Designing a minibinder against a HAF family extracellular repeat

The binder covers a stretch of beta strands on the target, a largely nonpolar surface with polar and charged side chains around its rim. The target is a HAF family extracellular repeat from Acetobacteraceae, and the 67-residue binder meets it with two helices and the loop between them. Every structure and outcome here is computed, with no affinity measured.

Target sequence: MLRLMLAATALALPMLASPAAAQRAGFYAVEGVGGDGTRYTGAVQFTPTGPQTWRLSWRVGGETINGIGVSNGKVLAVAYTQGGTLGAVLYDIGPDGTMLGSWTAGREGGVGTERLIPR

Starting binder: SDDDEKEERKEIIFLLLILLMGRNKEKGSGLSVSEIKEQIVSVVSDFFGADKDEVRKDVDEVEKELQ

Predicted structure:
Amino acid sequence: MLRLMLAATALALPMLASPAAAQRAGFYAVEGVGGDGTRYTGAVQFTPTGPQTWRLSWRVGGETINGIGVSNGKVLAVAYTQGGTLGAVLYDIGPDGTMLGSWTAGREGGVGTERLIPR
Amino acid sequence: SDDDEKEERKEIIFLLLILLMGRNKEKGSGLSVSEIKEQIVSVVSDFFGADKDEVRKDVDEVEKELQ
Repeated sequence: MLRLMLAATALALPMLASPAAAQRAGFYAVEGVGGDGTRYTGAVQFTPTGPQTWRLSWRVGGETINGIGVSNGKVLAVAYTQGGTLGAVLYDIGPDGTMLGSWTAGREGGVGTERLIPR
Repeated sequence: SDDDEKEERKEIIFLLLILLMGRNKEKGSGLSVSEIKEQIVSVVSDFFGADKDEVRKDVDEVEKELQ
């Protein structure tokens, strides 16, 4: 009698646990630093396209930049196009959903940084 | 053109593969190489409106070029 009540309680707890929110759909504030040290700000919209895949749309400096991303839950790899030029950024995903990224474009591309803050 | 789109797809696939493969081991990801490739197929296919079997071929071609 008592054993059945304890078993039911134990089964409910694992089903209520959810993973920490790593990435969310919607808008993030963008705070970045270019390779020359120039700061920039803007926004990026994350649209889910699958369980671990995203479409990204930045608005930075009055420009719209589009990209796609694949996540493994800890990092997000992104390819984007800007004015017909291809770029890449790799984000580390923090437990609060803040993402810290470095952009690089091939072997000789500059390195900038970018922080994405959930809104 | 179709040739220009295929080239753009392959360049995007190349970037995503090197980024994910480079970090997959380091961060202790739960995704296999096969799973990574299928996620790339899915996101690229969706982005270009392209057939997944064609994109899967592109991914295989790029992977061979990296080896």

Each mutant is made from and compared with the baseline, the best design so far, which is initially the starting binder.

Does L19M make this a weaker binder of the target? L19, in the binder's first helix, rests against the target's A77 and L90. No, it is predicted to make a stronger one, and the mutant becomes the baseline. Methionine keeps those neighbors and also reaches the target's V78 and A88, while a few contacts shift elsewhere. Its longer, flexible chain probably spreads better over this nonpolar patch.

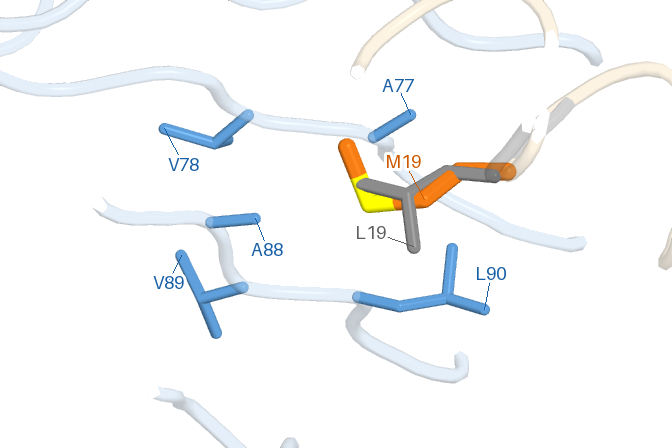
L19M beside the target's A77, V78, A88 and L90, with the old side chain gray, the new one orange and target residues blue. Dashes in these pictures mark polar contacts in a single prediction; the text follows the consensus of the predictions, so the two can differ.

Does D4E leave affinity intact? D4, near the start of the binder's first helix, has no lasting contact with the target. Yes, predicted affinity is about the same, and the baseline stays. Glutamate also stays clear of the target, so lengthening this acidic side chain seems to matter little.

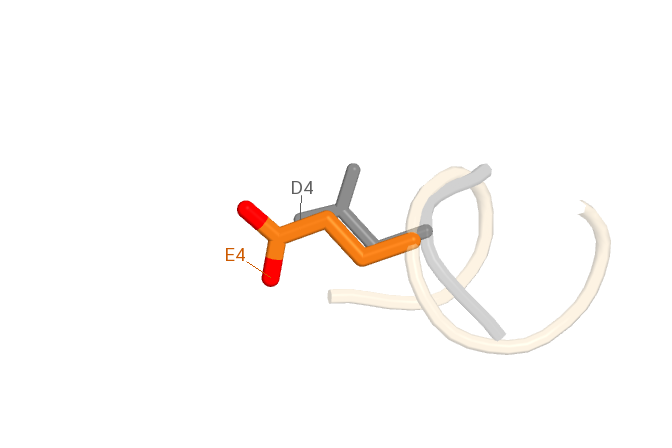
D4E, with no target residue near enough to draw.

Is there reason to worry that I12L might wreck binding? I12, in the binder's first helix, sits against the target's I68, A79 and L86. Yes, binding is predicted to worsen greatly, and the replacement is dropped. Leucine touches the same residues, so the contacts do not explain the size of the loss. Its branch lies farther from the backbone, which may fit this spot poorly.

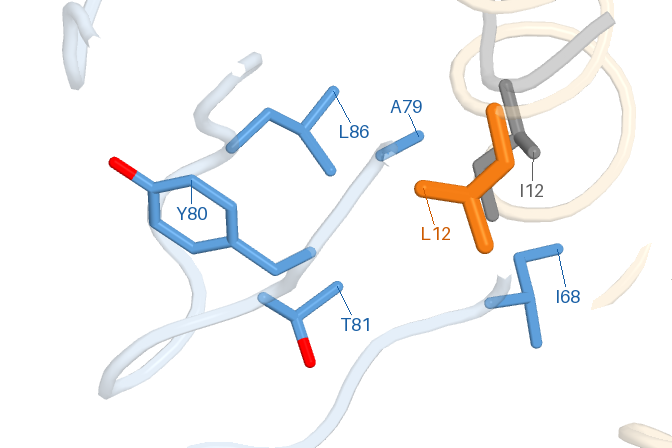
I12L among the target's I68, A79, T81 and L86.

Before V43L and F47Y go on the order sheet, do they hurt binding? In the binder's second helix, V43 touches the target's T53, I68 and V70, and F47 leans on I68. Yes, predicted binding suffers badly, and the pair is set aside. Both new residues keep those partners, and L43 adds the target's G69, but the binder's E11 and L16 lose contact with the target's L86 and A79, respectively. Extra bulk may shift how the helices sit, though neither replacement can be blamed individually.

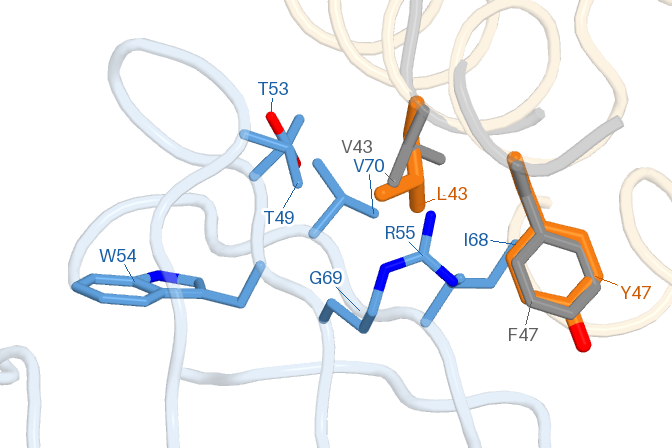
V43L and F47Y near the target's T53, I68, G69 and V70.

Do N24R and G30I together weaken the binder? Both lie in its loop, where N24 grazes the target's N72 and G30 makes no steady contact. No, the model expects stronger binding, and this mutant, which retains L19M, is the new baseline. R24 has no regular partner on the target. I30 rests against N72 and forms a backbone-to-backbone hydrogen bond with it, and the binder's S29 gains a hydrogen bond to N72 too. Anchoring the loop is a plausible reason, but the separate contributions of the two replacements are unknown.

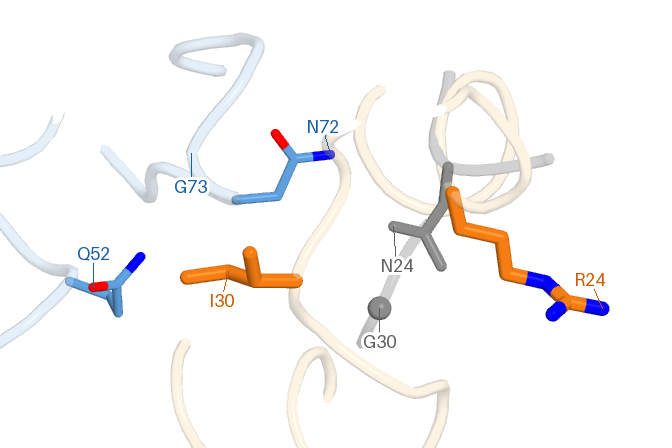
N24R and G30I with the target's Q52, N72 and G73.

Does affinity survive L31I intact? L31, in the binder's loop, lies against the target's N72. No, predicted affinity drops, so leucine stays. Isoleucine still touches N72, but the neighboring I30 no longer nestles against it, and the binder's D46 loses the target's T49. A branch next to the backbone may disturb the shape of the loop.

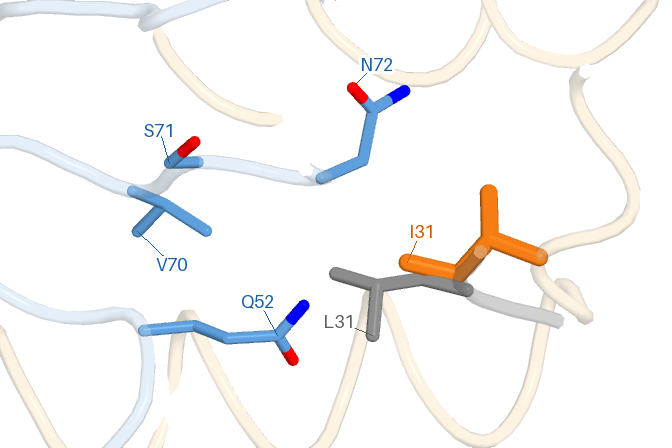
L31I near the target's Q52, V70, S71 and N72.

Should I12K raise fears for binding? The binder's I12 is still in contact with the target's I68, A79 and L86. No, it seems to leave predicted binding alone, and the baseline keeps isoleucine. Lysine gives up L86 but holds I68 and A79 and hydrogen bonds to the target's T81. The binder's L15 and L16 also pick up the target's A79 and I68, respectively. Lysine's flexible stem may supply nonpolar contact while its tip finds a polar partner. Since leucine fares so much worse, shape appears to matter more here than hydrophobicity alone.

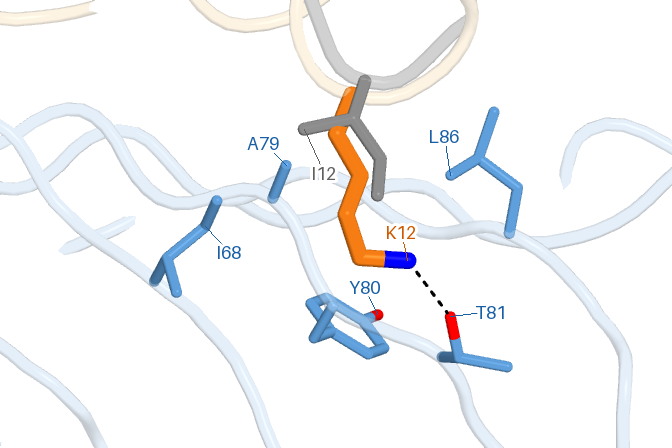
I12K with the target's I68, A79, T81 and L86.

Would ordering E11A mean accepting poorer binding? In the current baseline, E11 of the first helix forms a salt bridge with the target's R107. No, the change is predicted to be essentially neutral, and it is not adopted. Alanine loses the bridge and only brushes the target's L86. Salt bridges at the edge of an interface often yield little because water competes for both charges, which may be the case here.

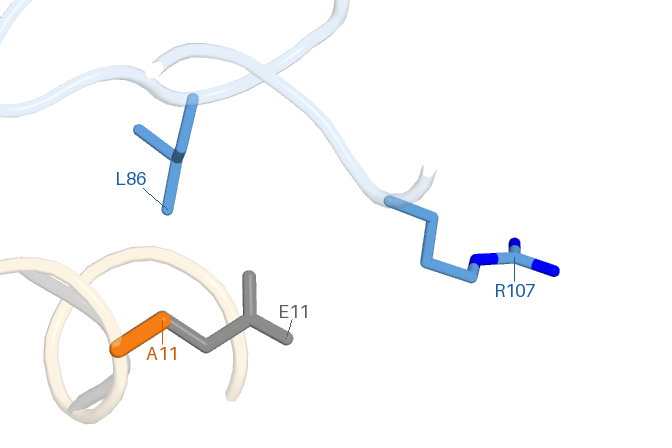
E11A with the target's L86 and R107.

Do E8D and L20F make a weaker binder? In the binder's first helix, E8 just reaches the target's T81, while L20 presses against V70 and A77. Yes, a far weaker one by prediction, and both are discarded. The mutant cannot be placed reliably on the target, so its contacts are unknown. A rigid ring may be too large for the space leucine fills, although aspartate, which is less suited to helices than glutamate, could also contribute.

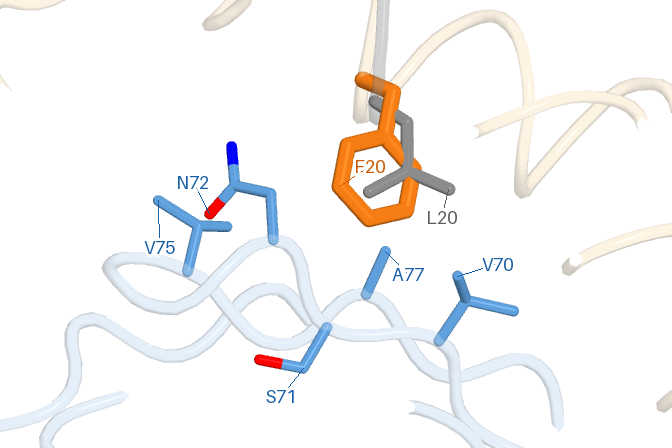
L20F near the target's V70, N72, V75 and A77.

Do I12L and Q39M leave affinity intact? The binder's I12 contacts the target's I68, A79 and L86, and Q39, in the second helix, lies against Q52, T53 and V70. No, computed affinity falls sharply, and the baseline stands. Both new side chains keep the same neighbors. The binder's K27 gains a backbone hydrogen bond with the target's K74, but S29 and I30 lose their hold on N72. I12L alone causes a large drop in the earlier baseline and may account for this one, leaving the effect of Q39M unresolved.

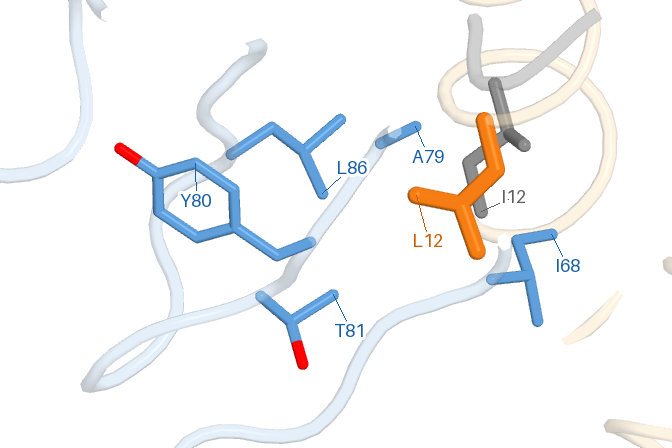
I12L beside the target's I68, A79, T81 and L86.

Might E11R with L15A wreck binding? The binder's E11 pairs with the target's R107, and L15, a helical turn along, covers L86 and A88. No, predicted binding hardly moves, and neither replacement is kept. R11 hydrogen bonds to the backbone of the target's G84, while A15 only skims A79, L86 and A88. The binder's I12 loses the target's L86, but E8 gains a hydrogen bond to T81 and L16 reaches I68. These gains may offset the losses, so L15A is not necessarily harmless alone.

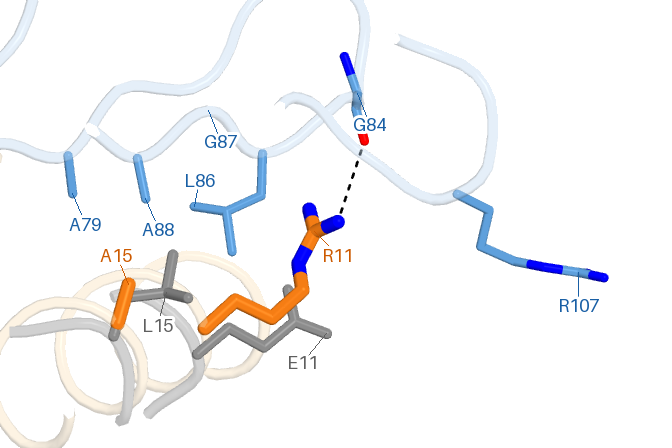
E11R and L15A with the target's G84, L86, A88 and R107.

Before E11M is ordered, is it expected to hurt binding? The binder's E11 again starts out in its salt bridge with the target's R107. No, the prediction is essentially neutral, and glutamate remains. Methionine settles against the target's L86, apparently trading one modest interaction for another.

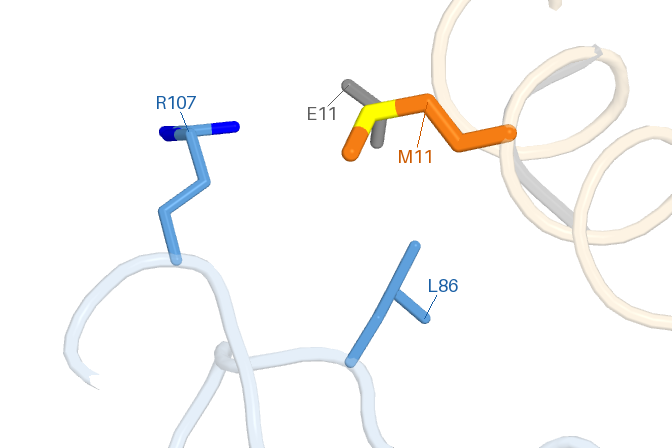
E11M beside the target's L86 and R107.

Does K27E weaken the binder? K27, in its loop, makes only glancing contact with the target's K74. Yes, predicted binding is weaker, and lysine is retained. Glutamate touches K74 just as lightly, so the contacts offer no explanation. Placing an opposite charge near a target lysine does not guarantee a useful salt bridge.

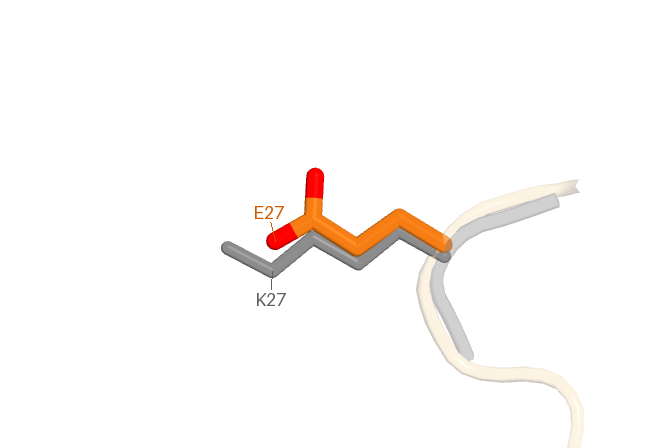
K27E, with no target residue close enough to show.

Is affinity preserved with E11Y and Q39H? The binder's E11 bridges to the target's R107, and Q39 touches Q52, T53 and V70. No, modelled affinity drops steeply, and the baseline is unchanged. Y11 rests on the target's L86, H39 keeps Q52 and V70 but loses T53, and the binder's I30 no longer lies against N72. The tolerance of position 11 for other residues casts suspicion on histidine, though tyrosine is not tested alone and cannot be cleared.

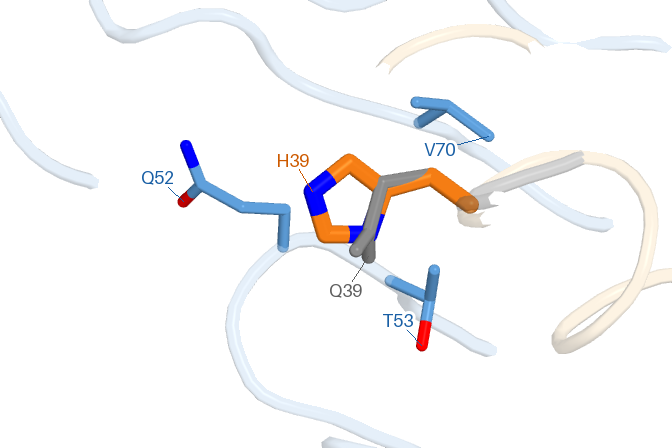
Q39H with the target's Q52, T53 and V70.

Are K6R and E26I cause for worry? K6, in the binder's first helix, makes no steady target contact, and E26, in the loop, grazes the target's K74. Yes, binding is predicted to be much worse, and the pair is not carried forward. R6 remains away from the target, I26 brushes V75, and the binder's I30 loses its close fit against N72. The loop may be unsettled, but these small shifts neither explain so large a drop nor single out one replacement.

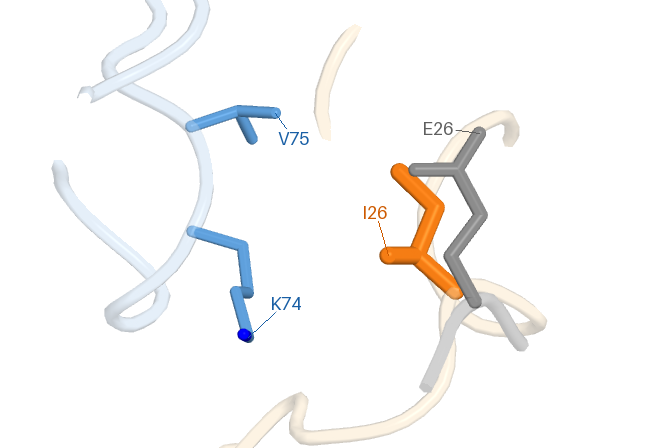
E26I near the target's K74 and V75.

If V43I and F47I go on the order sheet, does binding suffer? In the binder's second helix, V43 meets the target's T53, I68 and V70, and F47 meets I68. Yes, predicted binding suffers heavily, and the baseline holds. No dependable bound arrangement emerges, so there are no new contacts to read. Together with V43L and F47Y, this suggests that the pair needs a particular shape, without showing which position matters more.

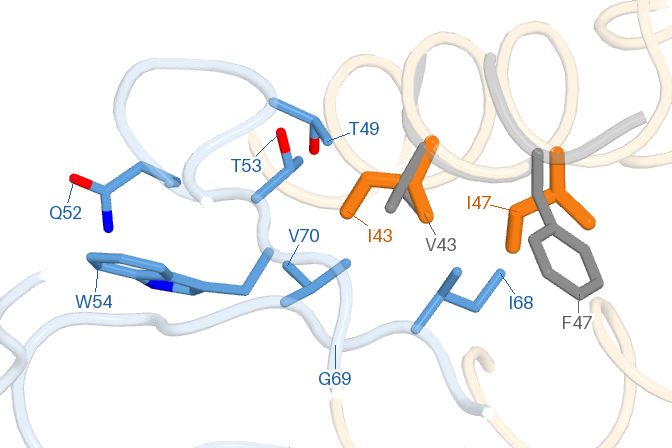
V43I and F47I laid onto the earlier design's pose, near the target's T53, I68 and V70.

The best design overall carries L19M, N24R and G30I. It is predicted to bind far better than the starting binder, and its interface is modelled with confidence.

Final binder: SDDDEKEERKEIIFLLLIMLMGRRKEKGSILSVSEIKEQIVSVVSDFFGADKDEVRKDVDEVEKELQ

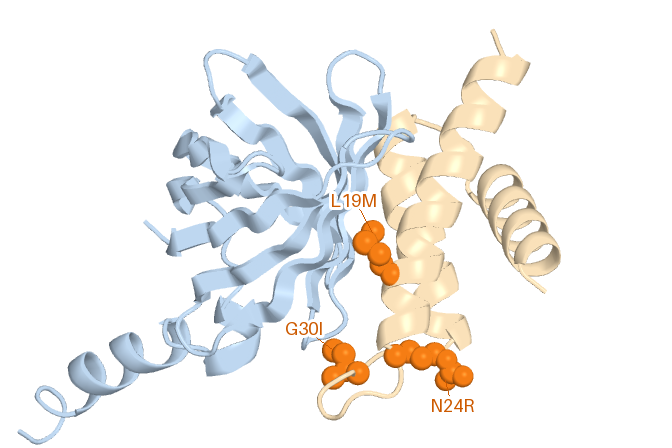
The final complex, with the target pale blue, the binder pale orange and side chains that differ from the start as orange spheres.

The predictions favor a binder that covers the target's strands with closely fitted nonpolar side chains. In the first helix, that means methionine at 19 over the target's A77, A88 and L90, leucines at 16 and 20 around A77, and isoleucine or lysine at 12 against I68 and A79. In the second, the favored set is Q39, V43 and F47, spanning the target's T53, I68 and V70. The loop does best with R24, I30 and L31, with S29 and the backbone of I30 hydrogen bonding to the target's N72. At the rim, the binder's R23 and D46 form salt bridges with the target's D92 and R55, though their importance is untested, as is that of L16. Binder position 11 accepts varied chemistry, and position 4 takes either acidic residue.

The predictions argue against I12L, L31I and K27E individually. They also disfavor changing V43 and F47 together in the ways tried, and the combinations containing L20F, Q39H or E26I, where the blame is less certain. On this surface, even a chemically similar replacement can be costly in the model, so each side chain's shape deserves as much attention as its polarity.